The starting design was an antibody Fv, modelled with its loops around the tail end of a DUF2267 domain-containing protein from Methylobacterium.

The target: MSETDPSADRAATIERLSERLSGFVQGIGMSGADAREIIDRVIASDPQAGDGDLMAKARTWMLIALG

The starting design: VH: QVQLQQSGPGLVKPSQTLSLTCGISGDSITTSGAFWNWLRQSPSRGLEWLGRTFSFFEWGNDYAVSMKSRITINPDTSRNQFSLQLNSVTPEDTAVYYCARYKIIRTGGSNRREAVWGRGTLVTVSS VL: QSVLTQPPSASGTPGQRVTISCSGSSSNIGVLGVNWYQQVPGKPPKLLIYYNDKRPSGVSDRFSGSKSGTSASLAISGLQSEDEADYYCEAYDPSIDSYVFGGGTKLTVL

Folding the sequences together gives this model.
Amino acid sequence: MSETDPSADRAATIERLSERLSGFVQGIGMSGADAREIIDRVIASDPQAGDGDLMAKARTWMLIALG
Amino acid sequence: QVQLQQSGPGLVKPSQTLSLTCGISGDSITTSGAFWNWLRQSPSRGLEWLGRTFSFFEWGNDYAVSMKSRITINPDTSRNQFSLQLNSVTPEDTAVYYCARYKIIRTGGSNRREAVWGRGTLVTVSS
Amino acid sequence: QSVLTQPPSASGTPGQRVTISCSGSSSNIGVLGVNWYQQVPGKPPKLLIYYNDKRPSGVSDRFSGSKSGTSASLAISGLQSEDEADYYCEAYDPSIDSYVFGGGTKLTVL
Repeated sequence: MSETDPSADRAATIERLSERLSGFVQGIGMSGADAREIIDRVIASDPQAGDGDLMAKARTWMLIALG
Repeated sequence: QVQLQQSGPGLVKPSQTLSLTCGISGDSITTSGAFWNWLRQSPSRGLEWLGRTFSFFEWGNDYAVSMKSRITINPDTSRNQFSLQLNSVTPEDTAVYYCARYKIIRTGGSNRREAVWGRGTLVTVSS
Repeated sequence: QSVLTQPPSASGTPGQRVTISCSGSSSNIGVLGVNWYQQVPGKPPKLLIYYNDKRPSGVSDRFSGSKSGTSASLAISGLQSEDEADYYCEAYDPSIDSYVFGGGTKLTVL
């Protein structure tokens, strides 16, 4: 088995960011499903970004989606 | 029932600052899950989003990139209102200006969005 | 020139189903979804649909929305005379950090 699987890495990243953002997501009143969809799109927008940059963009896009 | 009431001058000279205020009744500007927006509408440019202010953890702003160098939106919690300042106006800034509250309403298993708009204020930029 | 493209007009008779299209790009409609607004002359826009297919409280289920790729559609079933209005689509475009609107569609009920 390859040690790197891009689809597994992406799924792991979505779960990791979702968990780290769970307090923010709950605080702004967004559903977990909508939050995961936005995280997925954020990853797609900048696939080379580190978690810190992805987290910041995700928070921004979640606020955009709400208002 | 939430209502937004706009006030400010309807005529502004070119190069001056356009200033509008949106008063809020039936809700608080600090309401959780609310975004306080300014938009405008003109025949030549259609509907345009200008920016917003909000408070989820601390006060923040988002501005349209095209407006960013000229725009300021400020909350005034003591008066329960928020303002628009647009610097260096030209006749292309002539429009009906709207303020709007967008809010997340929590319901048991899902969240819903509501929007309330003010009536609009025509601002003409002319000599 | 609107970033999102809508037909300038549409028409139908009472009871019909009409649809209004909105065309964008992968940089806007393809990212965060589409909102729809109704504007009766002399009044501010009213939010009809948010995030593609969701309705605010108080909006009739005669209004429905859908998105496919970089296009969106508003459908109005059981057309009524009070549906005569302008309709606008809206999406966020991260490439310019702004919400963008369509040019509007004037719906006439015959």

Numbering ran sequentially along each chain, without an antibody scheme. Heavy-chain phenylalanines lay against the target's Phe24, Ile28, Leu63 and Leu66, while the light chain covered its Trp61 and Ile64. Several side chains hydrogen-bonded to the backbone just before Gly67, the target's last residue.

Structures and binding outcomes alike were computed by prediction, never measured. Each step was compared with the parent, the best design up to then.

The first step put phenylalanine in place of both light-chain Leu32 and Tyr99. The leucine had touched the target's Trp61 and Ile64, and the tyrosine had packed on Ile64 and hydrogen-bonded to its backbone. The predicted effect was neither stronger nor weaker binding, so the parent stayed. Both rings kept the packing, and the hydrogen bond seemed dispensable in this pairing.

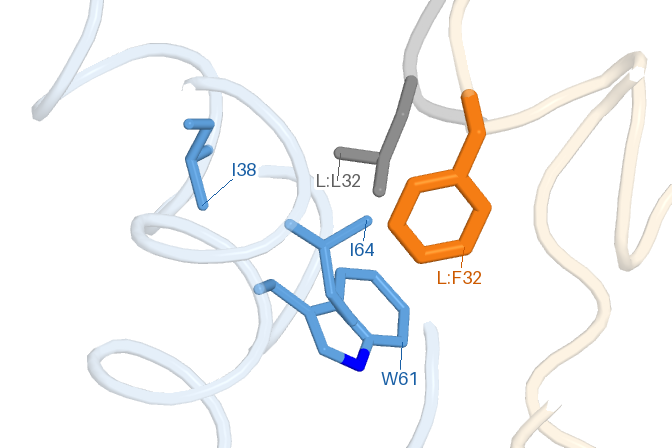
Phenylalanine in place of light-chain Leu32, with the old side chain gray, the new one orange, and the target's Ile38, Trp61 and Ile64 blue. In every panel, a dashed line is a polar contact in that particular model; the description keeps to bonds found in a majority of the models.

Next came threonine in place of heavy-chain Ile104, which had rested on the target's Leu66. No net effect on binding was predicted, and the change was left behind. Threonine only grazed the target's Gly29 and Leu66, suggesting that isoleucine's packing had contributed little.

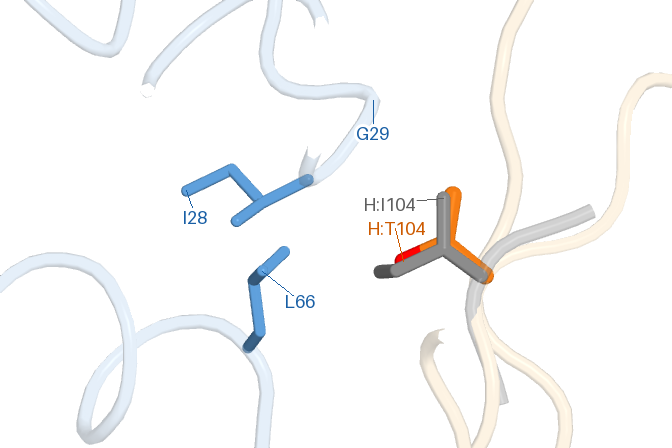
Threonine in place of heavy-chain Ile104, near the target's Ile28, Gly29 and Leu66.

Leucine in place of heavy-chain Ile104 then altered that same contact. Versus the parent, it was predicted to bind about equally well, and was not kept. It touched the target's Gly29 as well as Leu66, so the site apparently tolerated several shapes.

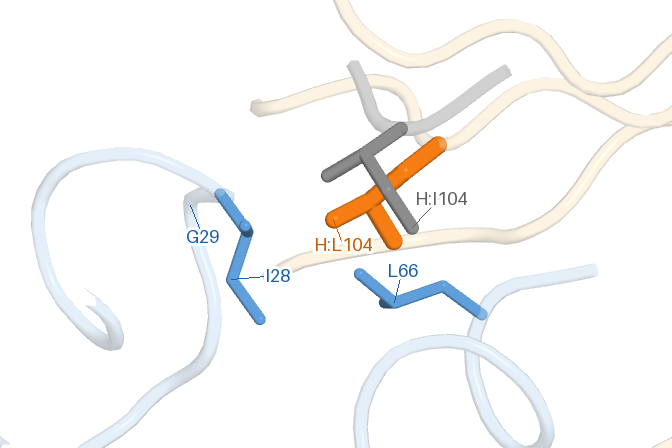
Leucine in place of heavy-chain Ile104, near the target's Ile28, Gly29 and Leu66.

Threonine in place of heavy-chain Ile104 returned, with leucine in place of heavy-chain Gly33, which had made no steady contact. According to the prediction, this design held the target better, and it became the parent. Thr104 touched the target's Gly29, while Leu33 and heavy-chain Phe57 both reached its Ile28. Since threonine alone had been neutral, leucine's hydrophobic contact probably supplied the gain, perhaps with threonine's help.

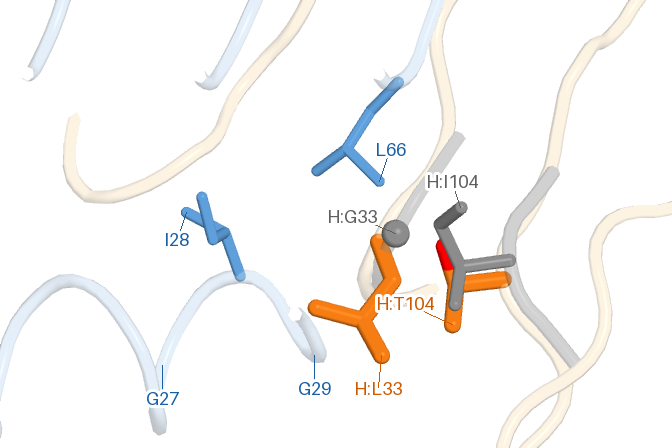
Leucine in place of heavy-chain Gly33 and threonine in place of Ile104, with the target's Gly27, Ile28, Gly29 and Leu66.

The fifth step put tyrosine in place of heavy-chain Phe35, whose ring lay against the target's Leu63, Leu66 and Gly67. Predicted binding came out looser, and the change was dropped. Tyrosine kept those contacts and hydrogen-bonded to the Leu63 backbone, but heavy-chain Phe56 lost the target's Ile28. Making room for the hydroxyl may have disturbed neighbouring packing.

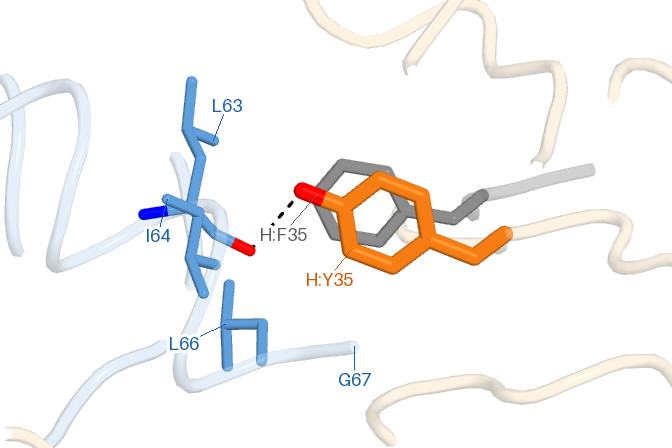
Tyrosine in place of heavy-chain Phe35, beside the target's Leu63, Ile64, Leu66 and Gly67.

Then came serine in place of heavy-chain Arg113, which had packed on the target's Leu66 and hydrogen-bonded to the backbone of Ala65 and Leu66. Per the model, this probably impaired recognition, so arginine stayed. Serine kept only the bond to Leu66, and heavy-chain Phe56 and Phe57 left the target's Ile28. Arginine's reach seemed useful for securing the target's tail.

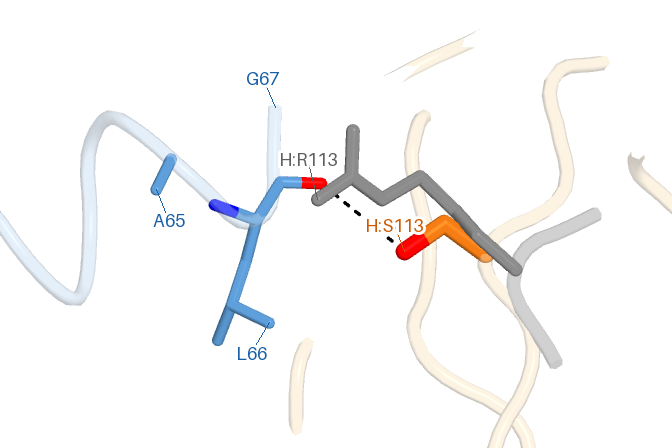
Serine in place of heavy-chain Arg113, with the target's Ala65, Leu66 and Gly67.

The seventh step paired valine in place of heavy-chain Arg52 with isoleucine in place of light-chain Tyr51. The arginine had brushed the target's Leu63, Ile64 and Gly67, while the tyrosine had touched its Asp34 and Ala65 and hydrogen-bonded to Glu37. The predicted effect was much weaker binding, and both were discarded. The complex could not be placed reliably. Losing polar groups may have mattered, but neither change could be singled out.

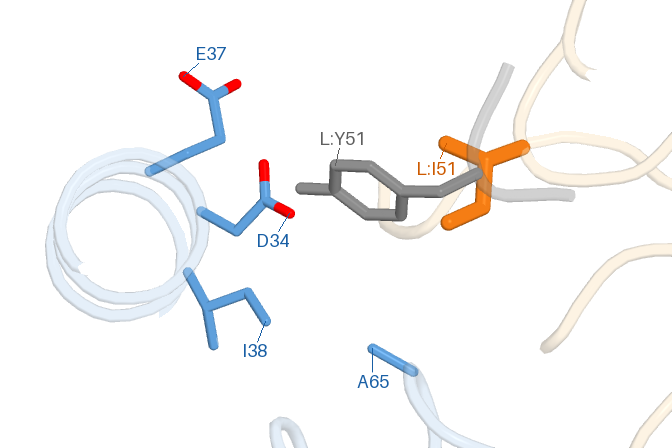
Isoleucine in place of light-chain Tyr51, with the target's Asp34, Glu37, Ile38 and Ala65.

Glutamine in place of that same light-chain Tyr51 came next, with tyrosine in place of heavy-chain Arg106, which had hydrogen-bonded to the backbone of the target's Gln26. A large enhancement of binding was predicted, and both changes entered the parent. Tyr106 lay across the target's Gly29, Met30, Ser31, Asp34 and Leu66, hydrogen-bonding to Asp34, while Gln51 only skimmed Asp34 and Ala65. The ring's broad contact was a plausible explanation, though this step could not divide the credit.

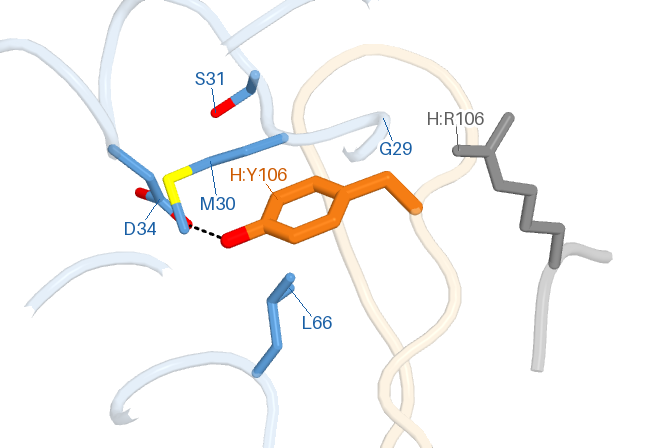
Tyrosine in place of heavy-chain Arg106, with the old binder laid onto the new pose beside the target's Gly29, Met30, Ser31, Asp34 and Leu66.

Leucine in place of heavy-chain Tyr106 then altered the contact with that target loop and Asp34. Versus the parent, it was predicted to bind far worse, and was set aside. Leucine reached only the target's Gly29, and heavy-chain Leu33 lost a contact with its Leu66. Hydrophobic bulk alone apparently could not replace a flat ring with a polar tip.

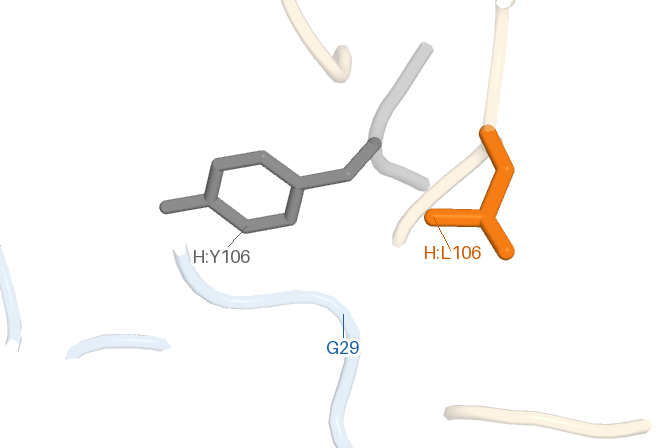
Leucine in place of heavy-chain Tyr106, with the old binder laid onto the new pose near the target's Gly29.

The tenth step put tyrosine in place of heavy-chain Phe35 in the newer parent, where the ring still met the target's Leu63, Leu66 and Gly67. According to the prediction, this made the binder far worse at holding the target, so phenylalanine remained. No dependable arrangement emerged, leaving crowding by the hydroxyl only a conjecture.

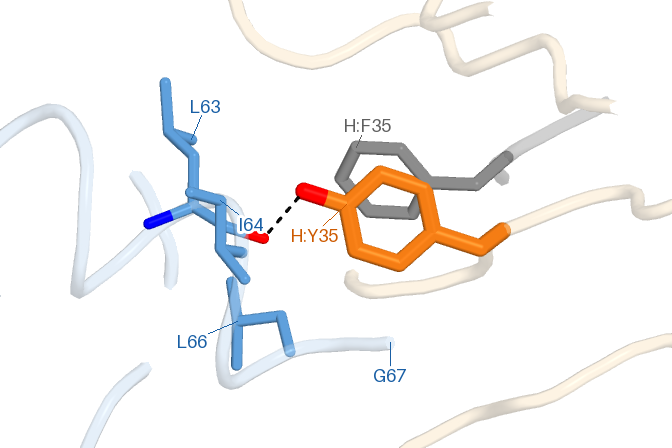
Tyrosine in place of heavy-chain Phe35, with the target's Leu63, Ile64, Leu66 and Gly67.

Alanine in place of heavy-chain Tyr106 removed the ring spanning the target's loop and Asp34. Computed binding came out much looser, and the parent stood. Alanine made no steady contact, and its neighbours shifted as they had with leucine. Both results suggested that tyrosine anchored this pose.

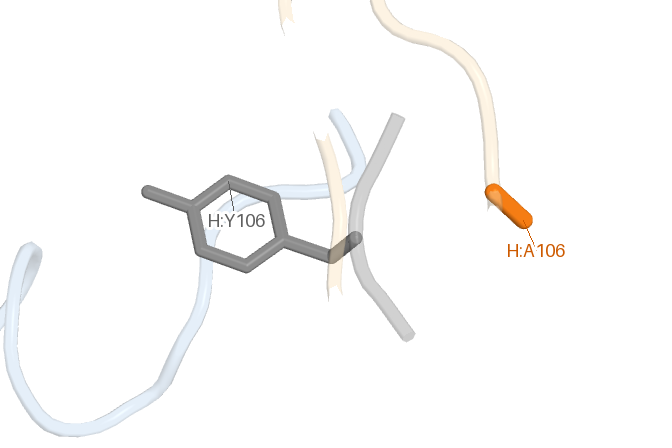
Alanine in place of heavy-chain Tyr106, with the old binder laid onto the new pose and no target residue close enough to draw.

Tryptophan in place of that heavy-chain Tyr106 followed, with glutamate in place of heavy-chain Leu33, which had packed on the target's Ile28 and Leu66. Per the model, recognition was probably badly impaired, and neither was kept. Tryptophan touched the target's Gly29, Met30 and Leu66 and bonded to the Gly29 backbone, but missed Asp34. Glutamate hardly reached its Gly27 and Ile28. The lost bond to Asp34 or the charge beside a hydrophobic patch could each have been responsible.

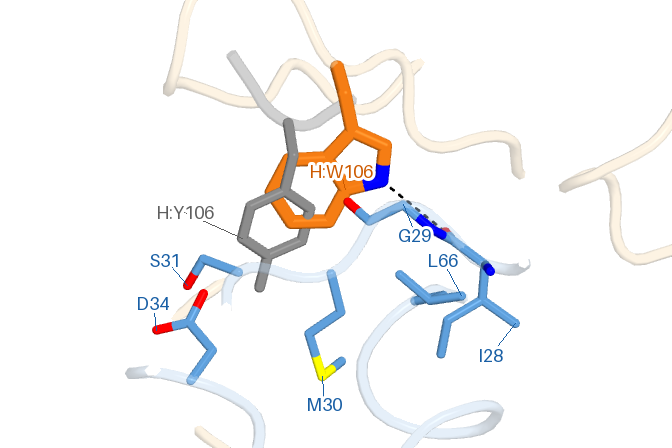
Tryptophan in place of heavy-chain Tyr106, with the target's Ile28 through Ser31, Asp34 and Leu66.

The next step combined tyrosine in place of heavy-chain Arg52 with threonine in place of light-chain Tyr99. Both old residues had packed on the target's Ile64, hydrogen-bonding to its backbone at Leu63 and Ile64 respectively. The predicted effect was far weaker binding, so both were dropped. With no trustworthy pose, the cause stayed uncertain, though both changes disturbed the grip on the same helix end.

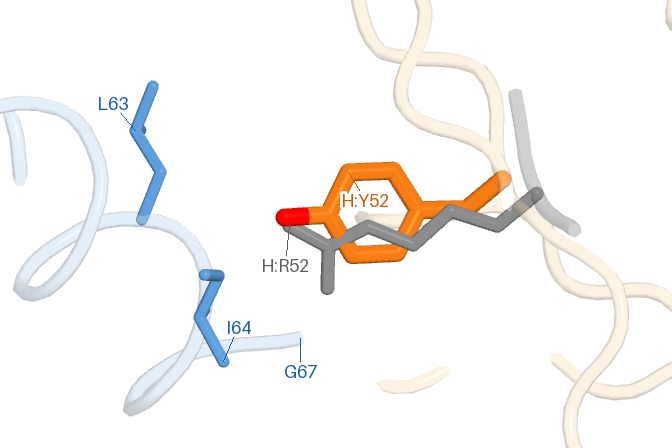
Tyrosine in place of heavy-chain Arg52, with the target's Leu63, Ile64 and Gly67.

Then came phenylalanine in place of heavy-chain Tyr102, which had rested on the target's Gly67. Enhanced binding was predicted, and this became the parent. The ring kept that contact, while heavy-chain Arg113 traded its backbone bond at the target's Ala65 for one at Gly67. Removing the hydroxyl may have let the tail settle better, though the contacts did not fully explain the gain.

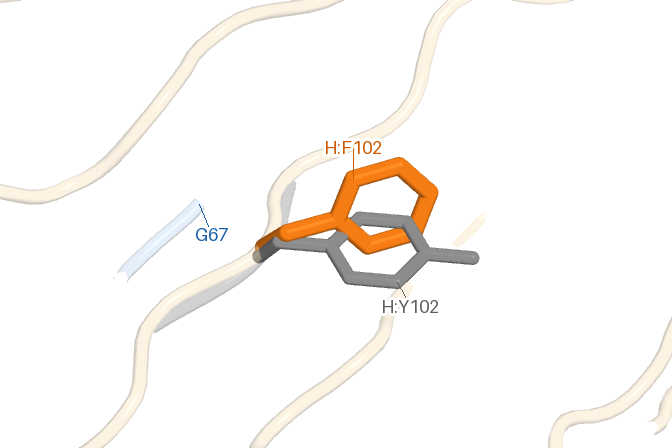
Phenylalanine in place of heavy-chain Tyr102, beside the target's Gly67.

The fifteenth step joined tyrosine in place of heavy-chain Phe35 to phenylalanine in place of light-chain Tyr99. The old rings had covered the target's Leu63, Ile64, Leu66 and Gly67. Versus the parent, the pair was predicted to bind far worse, and was discarded. Tyr35 again bonded to the target's Leu63 backbone, Phe99 lacked the bond to Ile64, and heavy-chain Phe54 and Phe102 lost their contacts. Earlier steps made Tyr35 the likelier cause.

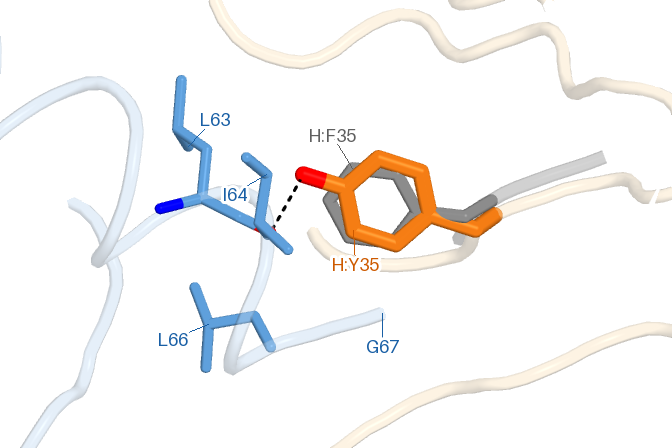
Tyrosine in place of heavy-chain Phe35, among the target's Leu63, Ile64, Leu66 and Gly67.

Glutamate in place of that heavy-chain Phe35 came next, with methionine in place of heavy-chain Arg113, which had hydrogen-bonded to the target's Gly67. According to the prediction, the binder held the target far worse, and the parent remained. No convincing pose was found. Either a charge among leucines or the loss of a hydrogen-bond donor might have been costly.

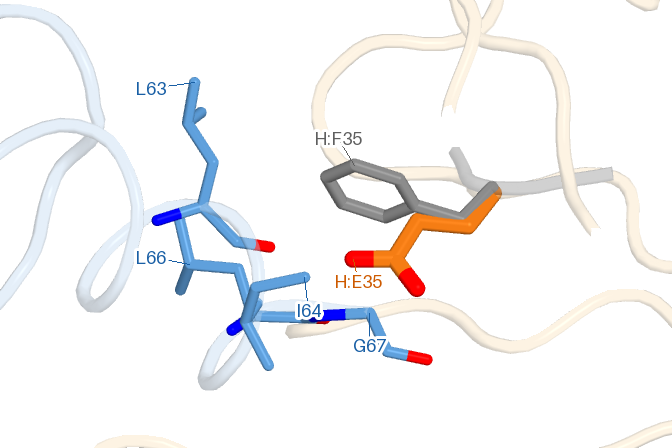
Glutamate in place of heavy-chain Phe35, with the variant laid onto the earlier design's pose beside the target's Leu63, Ile64, Leu66 and Gly67.

Another step paired valine in place of heavy-chain Thr104 with arginine in place of light-chain Tyr99. The threonine had by now both packed on and hydrogen-bonded to the target's Leu66, as the tyrosine did with Ile64. Modelled binding came out much looser, and neither change survived. Valine kept only the packing, while arginine bonded to the target's backbone at Ile64 and Gly67 but no longer packed on Ile64. Its new polar contact apparently could not offset the combined losses.

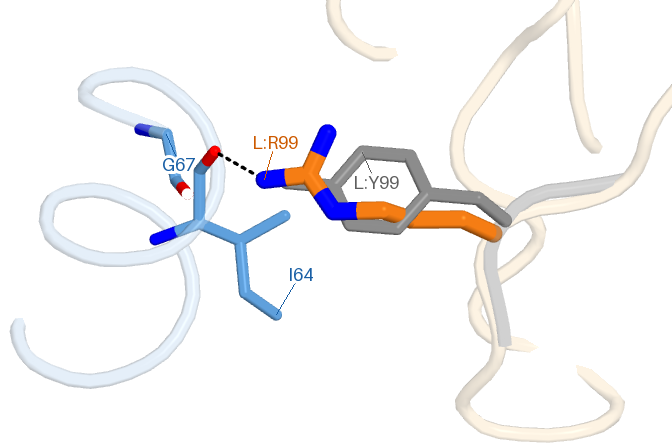
Arginine in place of light-chain Tyr99, with the target's Ile64 and Gly67.

Then came leucine in place of light-chain Gly30, which had grazed the target's Arg41, and glycine in place of light-chain Leu32, which had packed on its Ile38, Trp61 and Ile64. Per the model, recognition probably suffered greatly, so the parent stayed. Leu30 took over light-chain Val31's backbone bond to Arg41, but Gly32 only brushed the target's Ala65. Uncovering the hydrophobic patch was a plausible cause, though the changes were never separated.

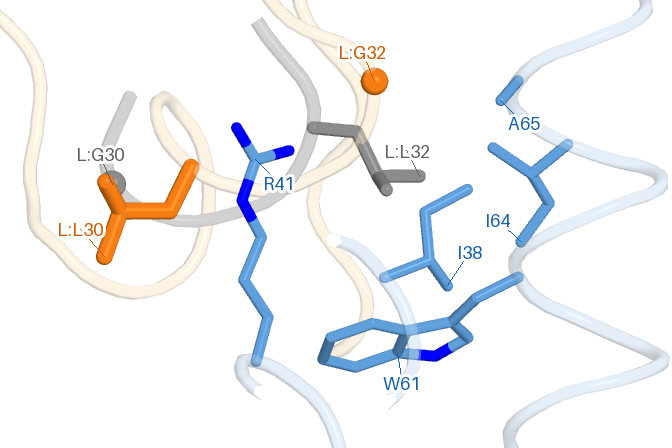
Leucine in place of light-chain Gly30 and glycine in place of Leu32, with the target's Ile38, Arg41, Trp61, Ile64 and Ala65.

The best design overall came from the fourteenth step and was predicted, with a confident interface, to bind far better than the start. It carried forward heavy-chain Leu33, Phe102, Thr104 and Tyr106, and light-chain Gln51.

Its sequence: VH: QVQLQQSGPGLVKPSQTLSLTCGISGDSITTSLAFWNWLRQSPSRGLEWLGRTFSFFEWGNDYAVSMKSRITINPDTSRNQFSLQLNSVTPEDTAVYYCARFKTIYTGGSNRREAVWGRGTLVTVSS VL: QSVLTQPPSASGTPGQRVTISCSGSSSNIGVLGVNWYQQVPGKPPKLLIYQNDKRPSGVSDRFSGSKSGTSASLAISGLQSEDEADYYCEAYDPSIDSYVFGGGTKLTVL

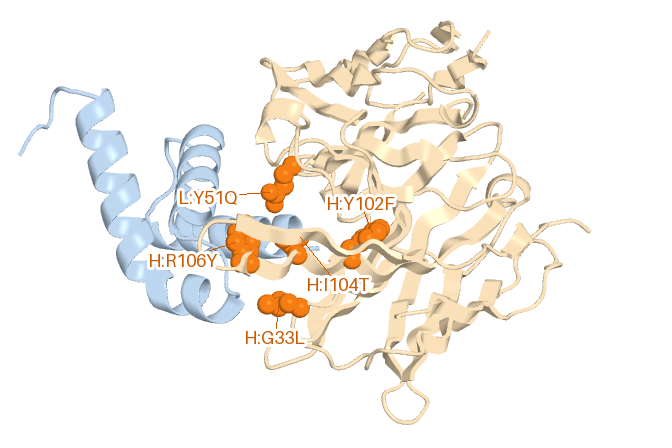
The whole final complex, with the target pale blue, the binder pale orange, and side chains that differ from the start as orange spheres.

For this target, the predictions favored hydrophobic cover with well-placed hydrogen bonds. On the heavy chain, that meant tyrosine at 106 spanning the target's Gly29 loop and bonding to Asp34, leucine at 33 against its Ile28, and phenylalanines at 35 and 102 against its tail. Heavy-chain arginines at 52 and 113 and threonine at 104 held the tail's backbone, though 104 had initially been tolerant. On the light chain, the favored designs kept a bulky hydrophobic residue at 32 over the target's Trp61 and an aromatic ring at 99 on its Ile64.

The predictions argued against a hydroxyl on the heavy-chain rings at 35 and 102, leucine or alanine at 106, and serine at 113. Less certainly, since these changes came in pairs, they discouraged replacing heavy-chain Arg52, putting acids at heavy-chain 33 or 35, and stripping the side chain from light-chain 32. An added hydrogen bond was not favored when packing was lost along with it.